# Designing a nanobody against RimO

The target is the N-terminal MTTase domain of ribosomal protein uS12 methylthiotransferase RimO from Lachnoclostridium phytofermentans.

Target sequence: MKIFFISLGCDKNLVDSEVMLGLIRDRGFELTNDESEADIIVVNTCCFIHDAKEESINTILEMAEYKKSGSLKGLIVTGCLAQRYKEDILAEIPEVDALLGTTSYDAITEVIDKVLG

Starting nanobody, numbered sequentially rather than by an antibody scheme: QVQLVESGGGSVQAGGSLRLSCAASGNIDSIFLMGWFRQAPGKEREGVAALLTGFGTTYYADSVKGRFTVSLDNAKNTVYLQMNSLKPEDTALYYCAAAHFVIVKKILDQTHWDYWGQGTQVTVSA

Computed backbone of the complex, before any changes:
Amino acid sequence: MKIFFISLGCDKNLVDSEVMLGLIRDRGFELTNDESEADIIVVNTCCFIHDAKEESINTILEMAEYKKSGSLKGLIVTGCLAQRYKEDILAEIPEVDALLGTTSYDAITEVIDKVLG
Amino acid sequence: QVQLVESGGGSVQAGGSLRLSCAASGNIDSIFLMGWFRQAPGKEREGVAALLTGFGTTYYADSVKGRFTVSLDNAKNTVYLQMNSLKPEDTALYYCAAAHFVIVKKILDQTHWDYWGQGTQVTVSA
């Protein structure tokens, strides 16, 4: 099971991403640097400024193309875009399989397991 | 930790209405979903209704669409289930529940919910 992890935006997101990557590795998932090989894509988003929000949305849409092609089993969105805009994401990007907020990063492996289940 | 306390259950004739309440307390800032499940005698617990805690987007089981309405009062941290046009088949123990994350295709699947109330009985007589 291969996980492609995208960390967007600011230094805080990098710290939170390192925590989640540690949990993913400890769970026994393989990390990949090639999104075309991924079974699961996780996007850790940022929305503190307009450019970061737009980058986060565009990244999710780009990764959603792998769901449309059939290679991707799950697309997970976390970070502040998920926290603040969860309903807009669900309404406009049906390819998103799961959302996880900024206070629940420790659940990332449970979310991956439930998406795969 | 999140605590959920249901109230409002009771007995009613078919065609009647009841409103259930669920007061949430504790560390509720991380909750993405709140909702209602029910368990009839001899059956598995099933999802009834859920809402997202942001703008209040709602989800319903097909068996209750058009009859039940879930809502949230953010000021009171209380979720409601308005049950209209009740049928004997709605007789069950009703549970309030809450979850930290959303699994989109499994919103009403009980295995993805983190916190549960003790339940309140609803009995609908013919």

All structures here are modeled, and every effect on binding is a computed estimate that no experiment has tested.

## Variant 1: T53V and K106Y

With T53V in CDR2 and K106Y in CDR3, the binder's predicted hold on the target loosens. Binder Thr53 only grazes target Lys86, whereas Val53 makes a backbone hydrogen bond to it. Binder Lys106 bonds to the backbone of target Lys114, but Tyr106 bonds to that of Gly117 instead. The original bond may be the more useful one, although paired replacements cannot establish this. The starting design remains the incumbent, the best design so far.

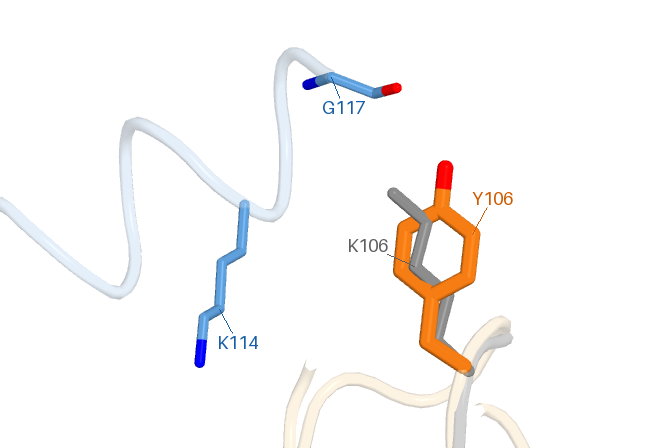
K106Y beside target Lys114 and Gly117, with the old side chain gray, the new one orange and target residues blue. Only one of the repeated predictions is pictured each time, with dashes for its possible hydrogen bonds; the discussion ignores those that don't recur across predictions.

## Variant 2: G54T and K106R

The model suggests that G54T in CDR2 and K106R in CDR3 leave affinity lower than before. Binder Thr54 gains a hydrogen bond to target Lys86, which glycine hardly reaches. Arg106 keeps the bond to the backbone of target Lys114 and adds packing. However, binder Thr57 loses a hydrogen bond to target Glu87, so a disturbed CDR2 loop may outweigh the gains. Neither replacement is kept.

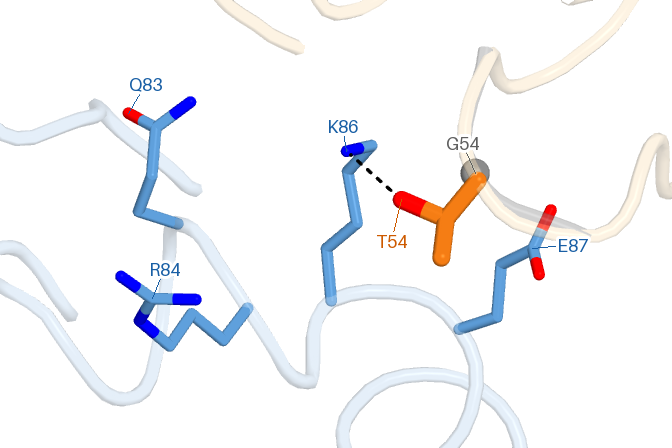
G54T with target Gln83, Arg84, Lys86 and Glu87.

## Variant 3: G56A and H112F

This variant pairs G56A in CDR2 with H112F in CDR3, and the computed verdict is destabilizing for binding. Binder Phe112 rests against target Lys114, as histidine does. In CDR2, positions 55, 56 and 57 all lose their backbone hydrogen bonds to target Glu87, although Thr53 gains bonds to target Lys86. Glycine permits backbone angles that other residues resist, and it plausibly helps this loop curl around the carboxylate. The incumbent stands.

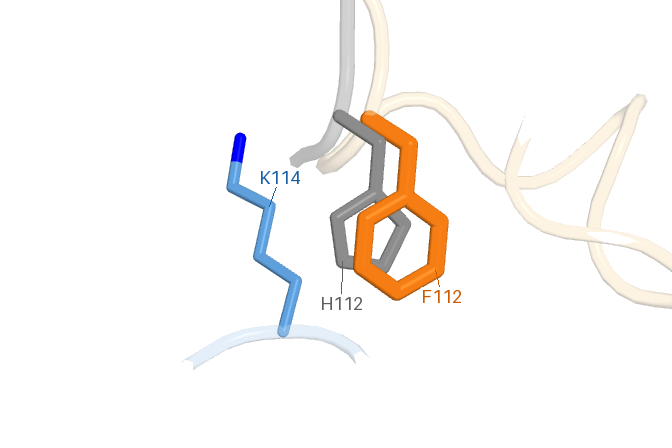
H112F next to target Lys114.

## Variant 4: G56N and V104R

With G56N in CDR2 and V104R in CDR3, the modeled hold on the target is essentially unchanged. Binder Arg104 retains valine's backbone pairing with target Asp97 and adds hydrogen bonds to the target backbone at Leu90, Ile93, Pro94 and Val96. Meanwhile, binder positions 55 and 56 lose their backbone bonds to target Glu87. A gain in one loop may cancel a loss in the other. The starting design is retained.

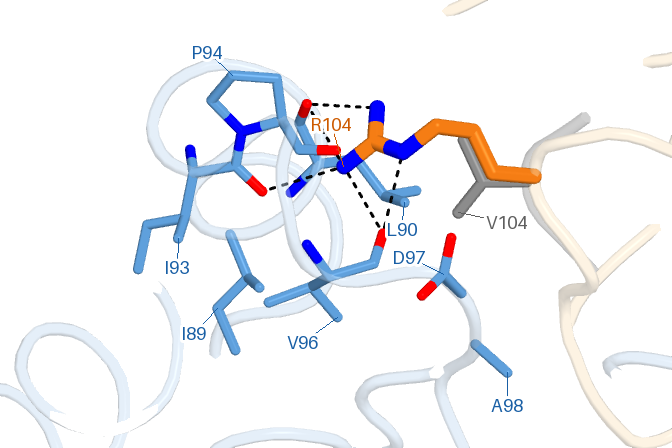
V104R among target Ile89, Leu90, Ile93, Pro94, Val96, Asp97 and Ala98.

## Variant 5: F55A and V104P

The model suggests that F55A in CDR2 and V104P in CDR3 leave affinity higher than before. Binder Ala55 gives up the ring's packing against target Glu87 but keeps its backbone bond. Pro104, which has no amide hydrogen, loses the pairing with target Asp97 and lies against Leu90 instead. Binder Val102 now nestles against target Leu90 and Leu99, and binder Thr53 gains a backbone bond to target Lys86, while some other CDR3 packing disappears.

Better coverage of the two leucines, perhaps with a stiffer loop, could explain the result, but neither replacement can be credited alone. Both pass into the new incumbent.

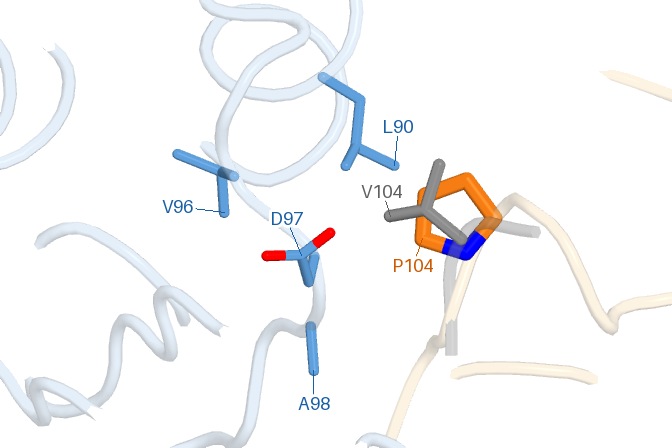
V104P with target Leu90, Val96, Asp97 and Ala98.

## Variant 6: T53V and T111V

The replacements are T53V in CDR2 and T111V in CDR3, and the prediction is neutral for binding. Both binder positions keep their backbone hydrogen bonds, 53 to target Lys86 and 111 to target Lys114. Valine resembles threonine in shape but lacks its hydroxyl, so these hydroxyls appear dispensable. The incumbent is unchanged.

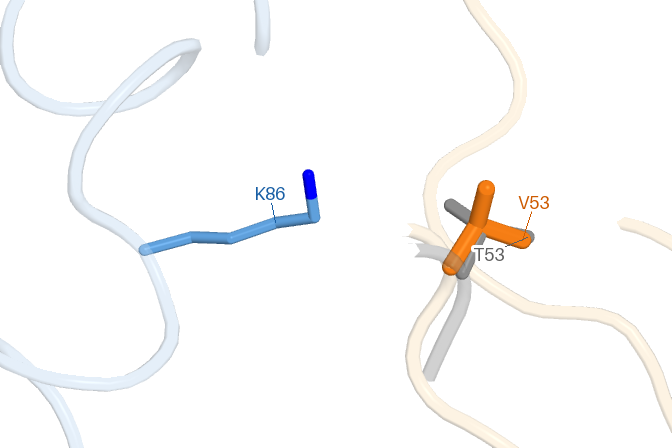
T53V beside target Lys86.

## Variant 7: G56T and V102F

With G56T in CDR2 and V102F in CDR3, the binder's hold is expected to loosen. Thr56 adds a hydrogen bond to target Glu87, but binder Ala55 loses its own. Phe102 keeps the backbone pairing with target Leu99 yet no longer packs against that residue, and binder Pro104 loses contact with target Leu90. The ring may be too bulky for the space valine fills. Both replacements are dropped.

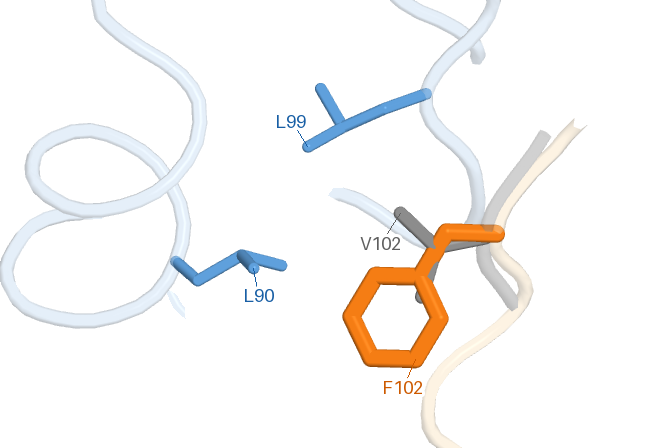
V102F with target Leu90 and Leu99.

## Variant 8: F32Y and P104T

According to the model, F32Y in CDR1 and P104T in CDR3 leave affinity far lower than before. Binder Phe32 sits against target Gln83, Lys86, Leu99, Leu100 and Gly101. Tyrosine bonds to the backbone of target Ala82 but loses Gln83 and Leu100. Binder Thr104 restores the pairing with target Asp97, while binder Val102 stops packing against target Leu99. The added hydrogen bonds seem a poor exchange for close nonpolar fit, and the incumbent stays.

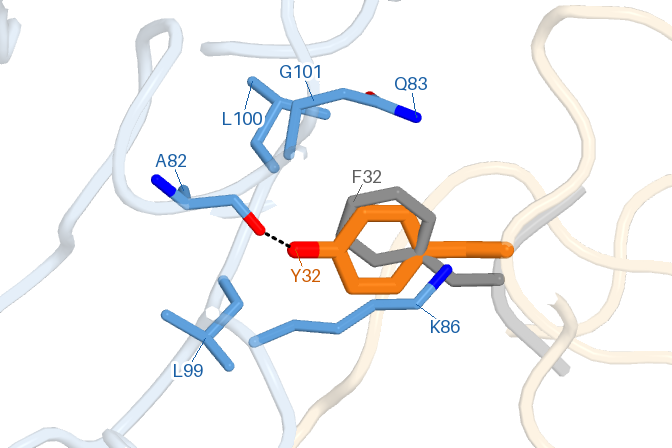
F32Y among target Ala82, Gln83, Lys86, Leu99, Leu100 and Gly101.

## Variant 9: T57L and D114S

For T57L in CDR2 with D114S in CDR3, the computed verdict is neutral for binding. Binder Leu57 trades threonine's hydrogen bonds to target Glu87 for packing, and binder Gly56 also loses its bond. Binder Asp114 forms a salt bridge with target Lys114 but lies near the negative Glu110. Serine exchanges both attraction and repulsion for a hydrogen bond to target Glu110. These effects may roughly balance, and neither replacement is adopted.

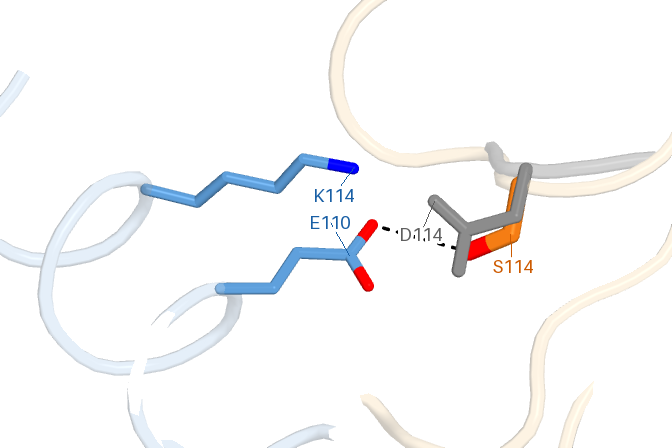
Binder D114S beside target Glu110 and Lys114.

## Variant 10: F32E and A55Q

With F32E in CDR1 and A55Q in CDR2, the predicted hold loosens sharply. Binder Glu32 makes a salt bridge with target Lys86 and a hydrogen bond to the backbone of Gly101, but all the ring's packing is gone. Binder Gln55 keeps its backbone bond to target Glu87 and adds contact. Position 32 is the likelier cause, since a salt bridge often fails to repay the cost of taking a charge out of water. The incumbent remains.

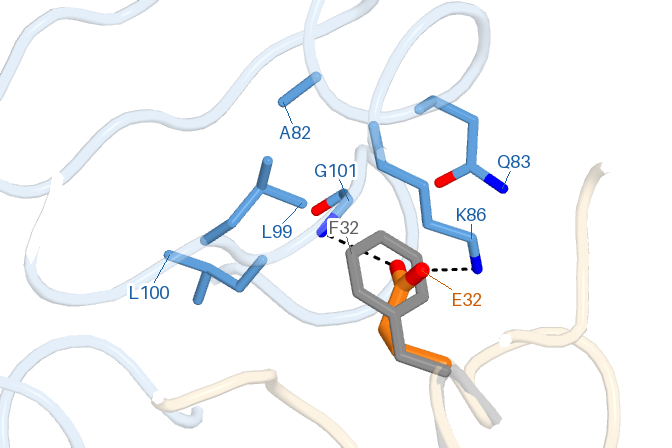
F32E with target Ala82, Gln83, Lys86, Leu99, Leu100 and Gly101.

## Variant 11: F32W and D114P

The model suggests that F32W in CDR1 and D114P in CDR3 raise affinity above the incumbent's. Binder Trp32 keeps all of phenylalanine's partners and also reaches target Ala82. Binder Pro114 scarcely meets the target, giving up both the salt bridge to Lys114 and the repulsion from Glu110. The larger ring probably fills its site more completely, though removing the charge may also contribute. Both replacements are carried forward in the new incumbent.

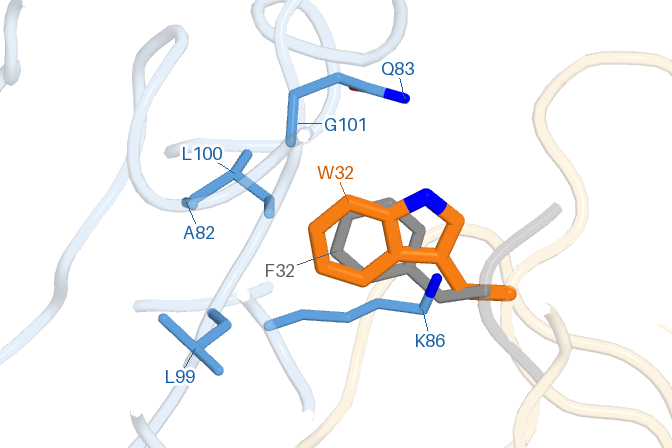
F32W among target Ala82, Gln83, Lys86, Leu99, Leu100 and Gly101.

## Variant 12: L52K and I103W

This variant combines L52K in CDR2 with I103W in CDR3, and is predicted to be strongly destabilizing for binding. In the incumbent, Leu52 lies against target Lys86 and Glu87, and Ile103 against target Lys114 and Val115. The variant cannot be placed reliably on the target, so its contacts are unknown. Repulsion from target Lys86 and crowding by the tryptophan are both possible causes. Neither replacement is kept.

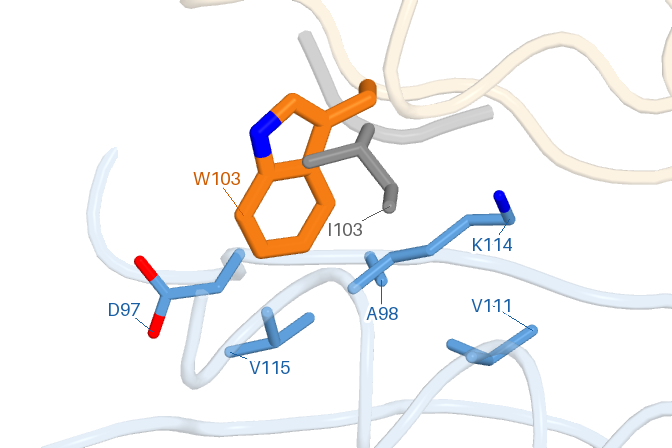
I103W laid onto the earlier design's pose, with target Asp97, Ala98, Val111, Lys114 and Val115.

## Variant 13: S30T and K106H

With S30T in CDR1 and K106H in CDR3, the modeled hold weakens. Binder position 30 only brushes target Thr103 and Ser104 with either side chain. His106 loses lysine's hydrogen bond to the backbone of target Lys114, perhaps because it is too short, and this is the most visible cost. The incumbent stands.

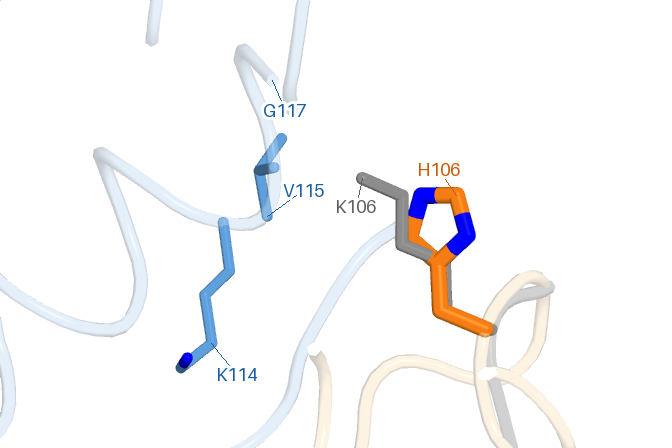
K106H near target Lys114, Val115 and Gly117.

## Variant 14: W32N and K105Y

The model indicates that W32N in CDR1 and K105Y in CDR3 leave affinity much lower. Binder Asn32 hydrogen bonds to target Gln83 and Lys86 but retains packing only with Lys86. Binder Val102 also loses its packing against target Leu90 and Leu99. Tyr105 removes a positive charge near target Lys67 and touches Asp97, which apparently cannot make up for so much lost nonpolar contact. The variant is discarded.

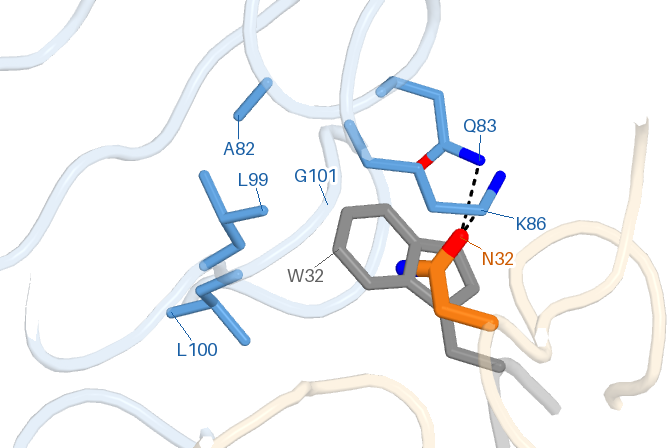
W32N with target Ala82, Gln83, Lys86, Leu99, Leu100 and Gly101.

## Variant 15: G54Y and V102T

For G54Y in CDR2 with V102T in CDR3, the computed verdict is severely destabilizing for binding. No dependable bound arrangement emerges, so any explanation rests on the incumbent. Threonine would put a hydroxyl where binder Val102 meets target Leu90 and Leu99. Tyrosine might distort CDR2 at Gly54, which itself makes little contact. The incumbent is retained.

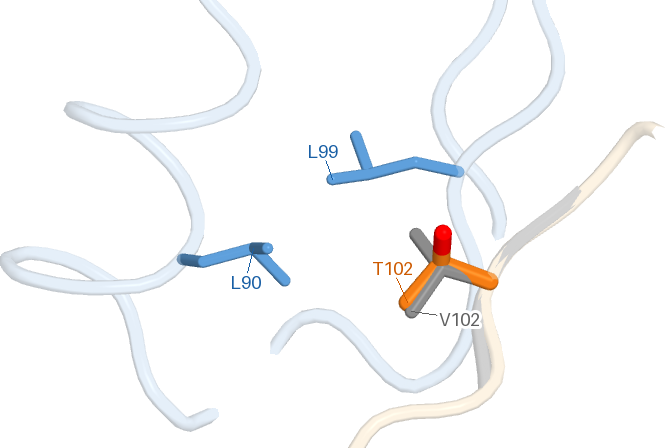
V102T beside target Leu90 and Leu99.

## Variant 16: L52D and F101D

With L52D in CDR2 and F101D in CDR3, the predicted hold loosens greatly, and the model finds no trustworthy placement. Binder Phe101 ordinarily covers target Leu100, Glu110, Val111 and Lys114, while binder Leu52 touches target Lys86 and Glu87. Each aspartate would remove nonpolar surface and bring a negative charge near a target glutamate, so either could be responsible. Neither is adopted.

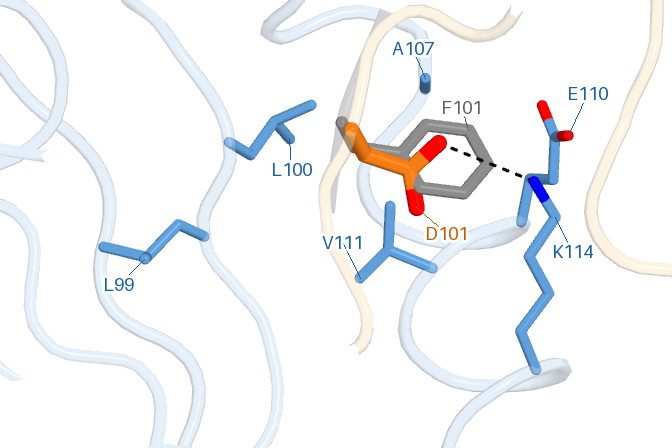
F101D among target Leu99, Leu100, Ala107, Glu110, Val111 and Lys114.

## The resulting design: F32W, F55A, V104P and D114P

The best design overall is variant 11, which includes the replacements from variant 5. It is predicted to bind far better than the starting nanobody, and its interface is modeled with confidence.

Final sequence: QVQLVESGGGSVQAGGSLRLSCAASGNIDSIWLMGWFRQAPGKEREGVAALLTGAGTTYYADSVKGRFTVSLDNAKNTVYLQMNSLKPEDTALYYCAAAHFVIPKKILDQTHWPYWGQGTQVTVSA

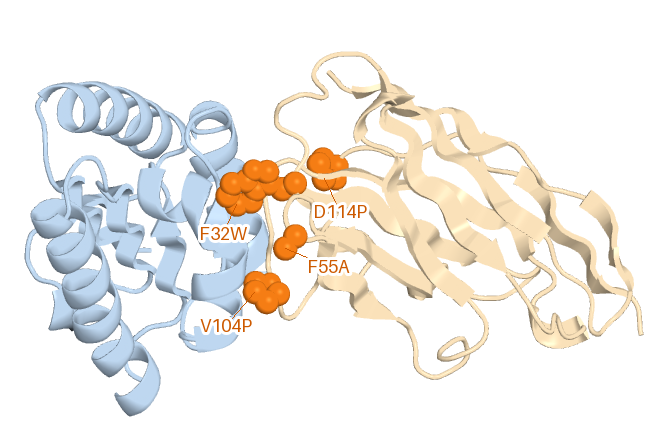
The whole final complex, with the target pale blue, the binder pale orange and side chains that differ from the start as orange spheres.

## What this target wants from a binder

The predictions favor nonpolar packing around the target strand bearing Leu99 and Leu100. Binder position 32 suits a large hydrophobic ring, with tryptophan in the best design. In CDR3, the favored arrangement has aromatic Phe101, compact Val102 and Pro104 against target Leu90, and aliphatic Ile103 against target Lys114 and Val115. Binder Val102 also pairs its backbone with target Leu99.

Around this core, the models favor a CDR2 with nonpolar Leu52, glycine at 54, and small residues at 55 to 57 whose backbone bonds to target Glu87. Lysine is the safest choice at binder position 106, where it reaches the backbone of target Lys114.

Because every replacement comes with a partner, the cautions are inferences. The predictions argue against polar or charged groups at binder positions 32, 101 and 102, charge at 52, and extra bulk at 54, 56, 102 or 103. Above all, they disfavor gaining a hydrogen bond or salt bridge at the expense of well-fitted nonpolar packing.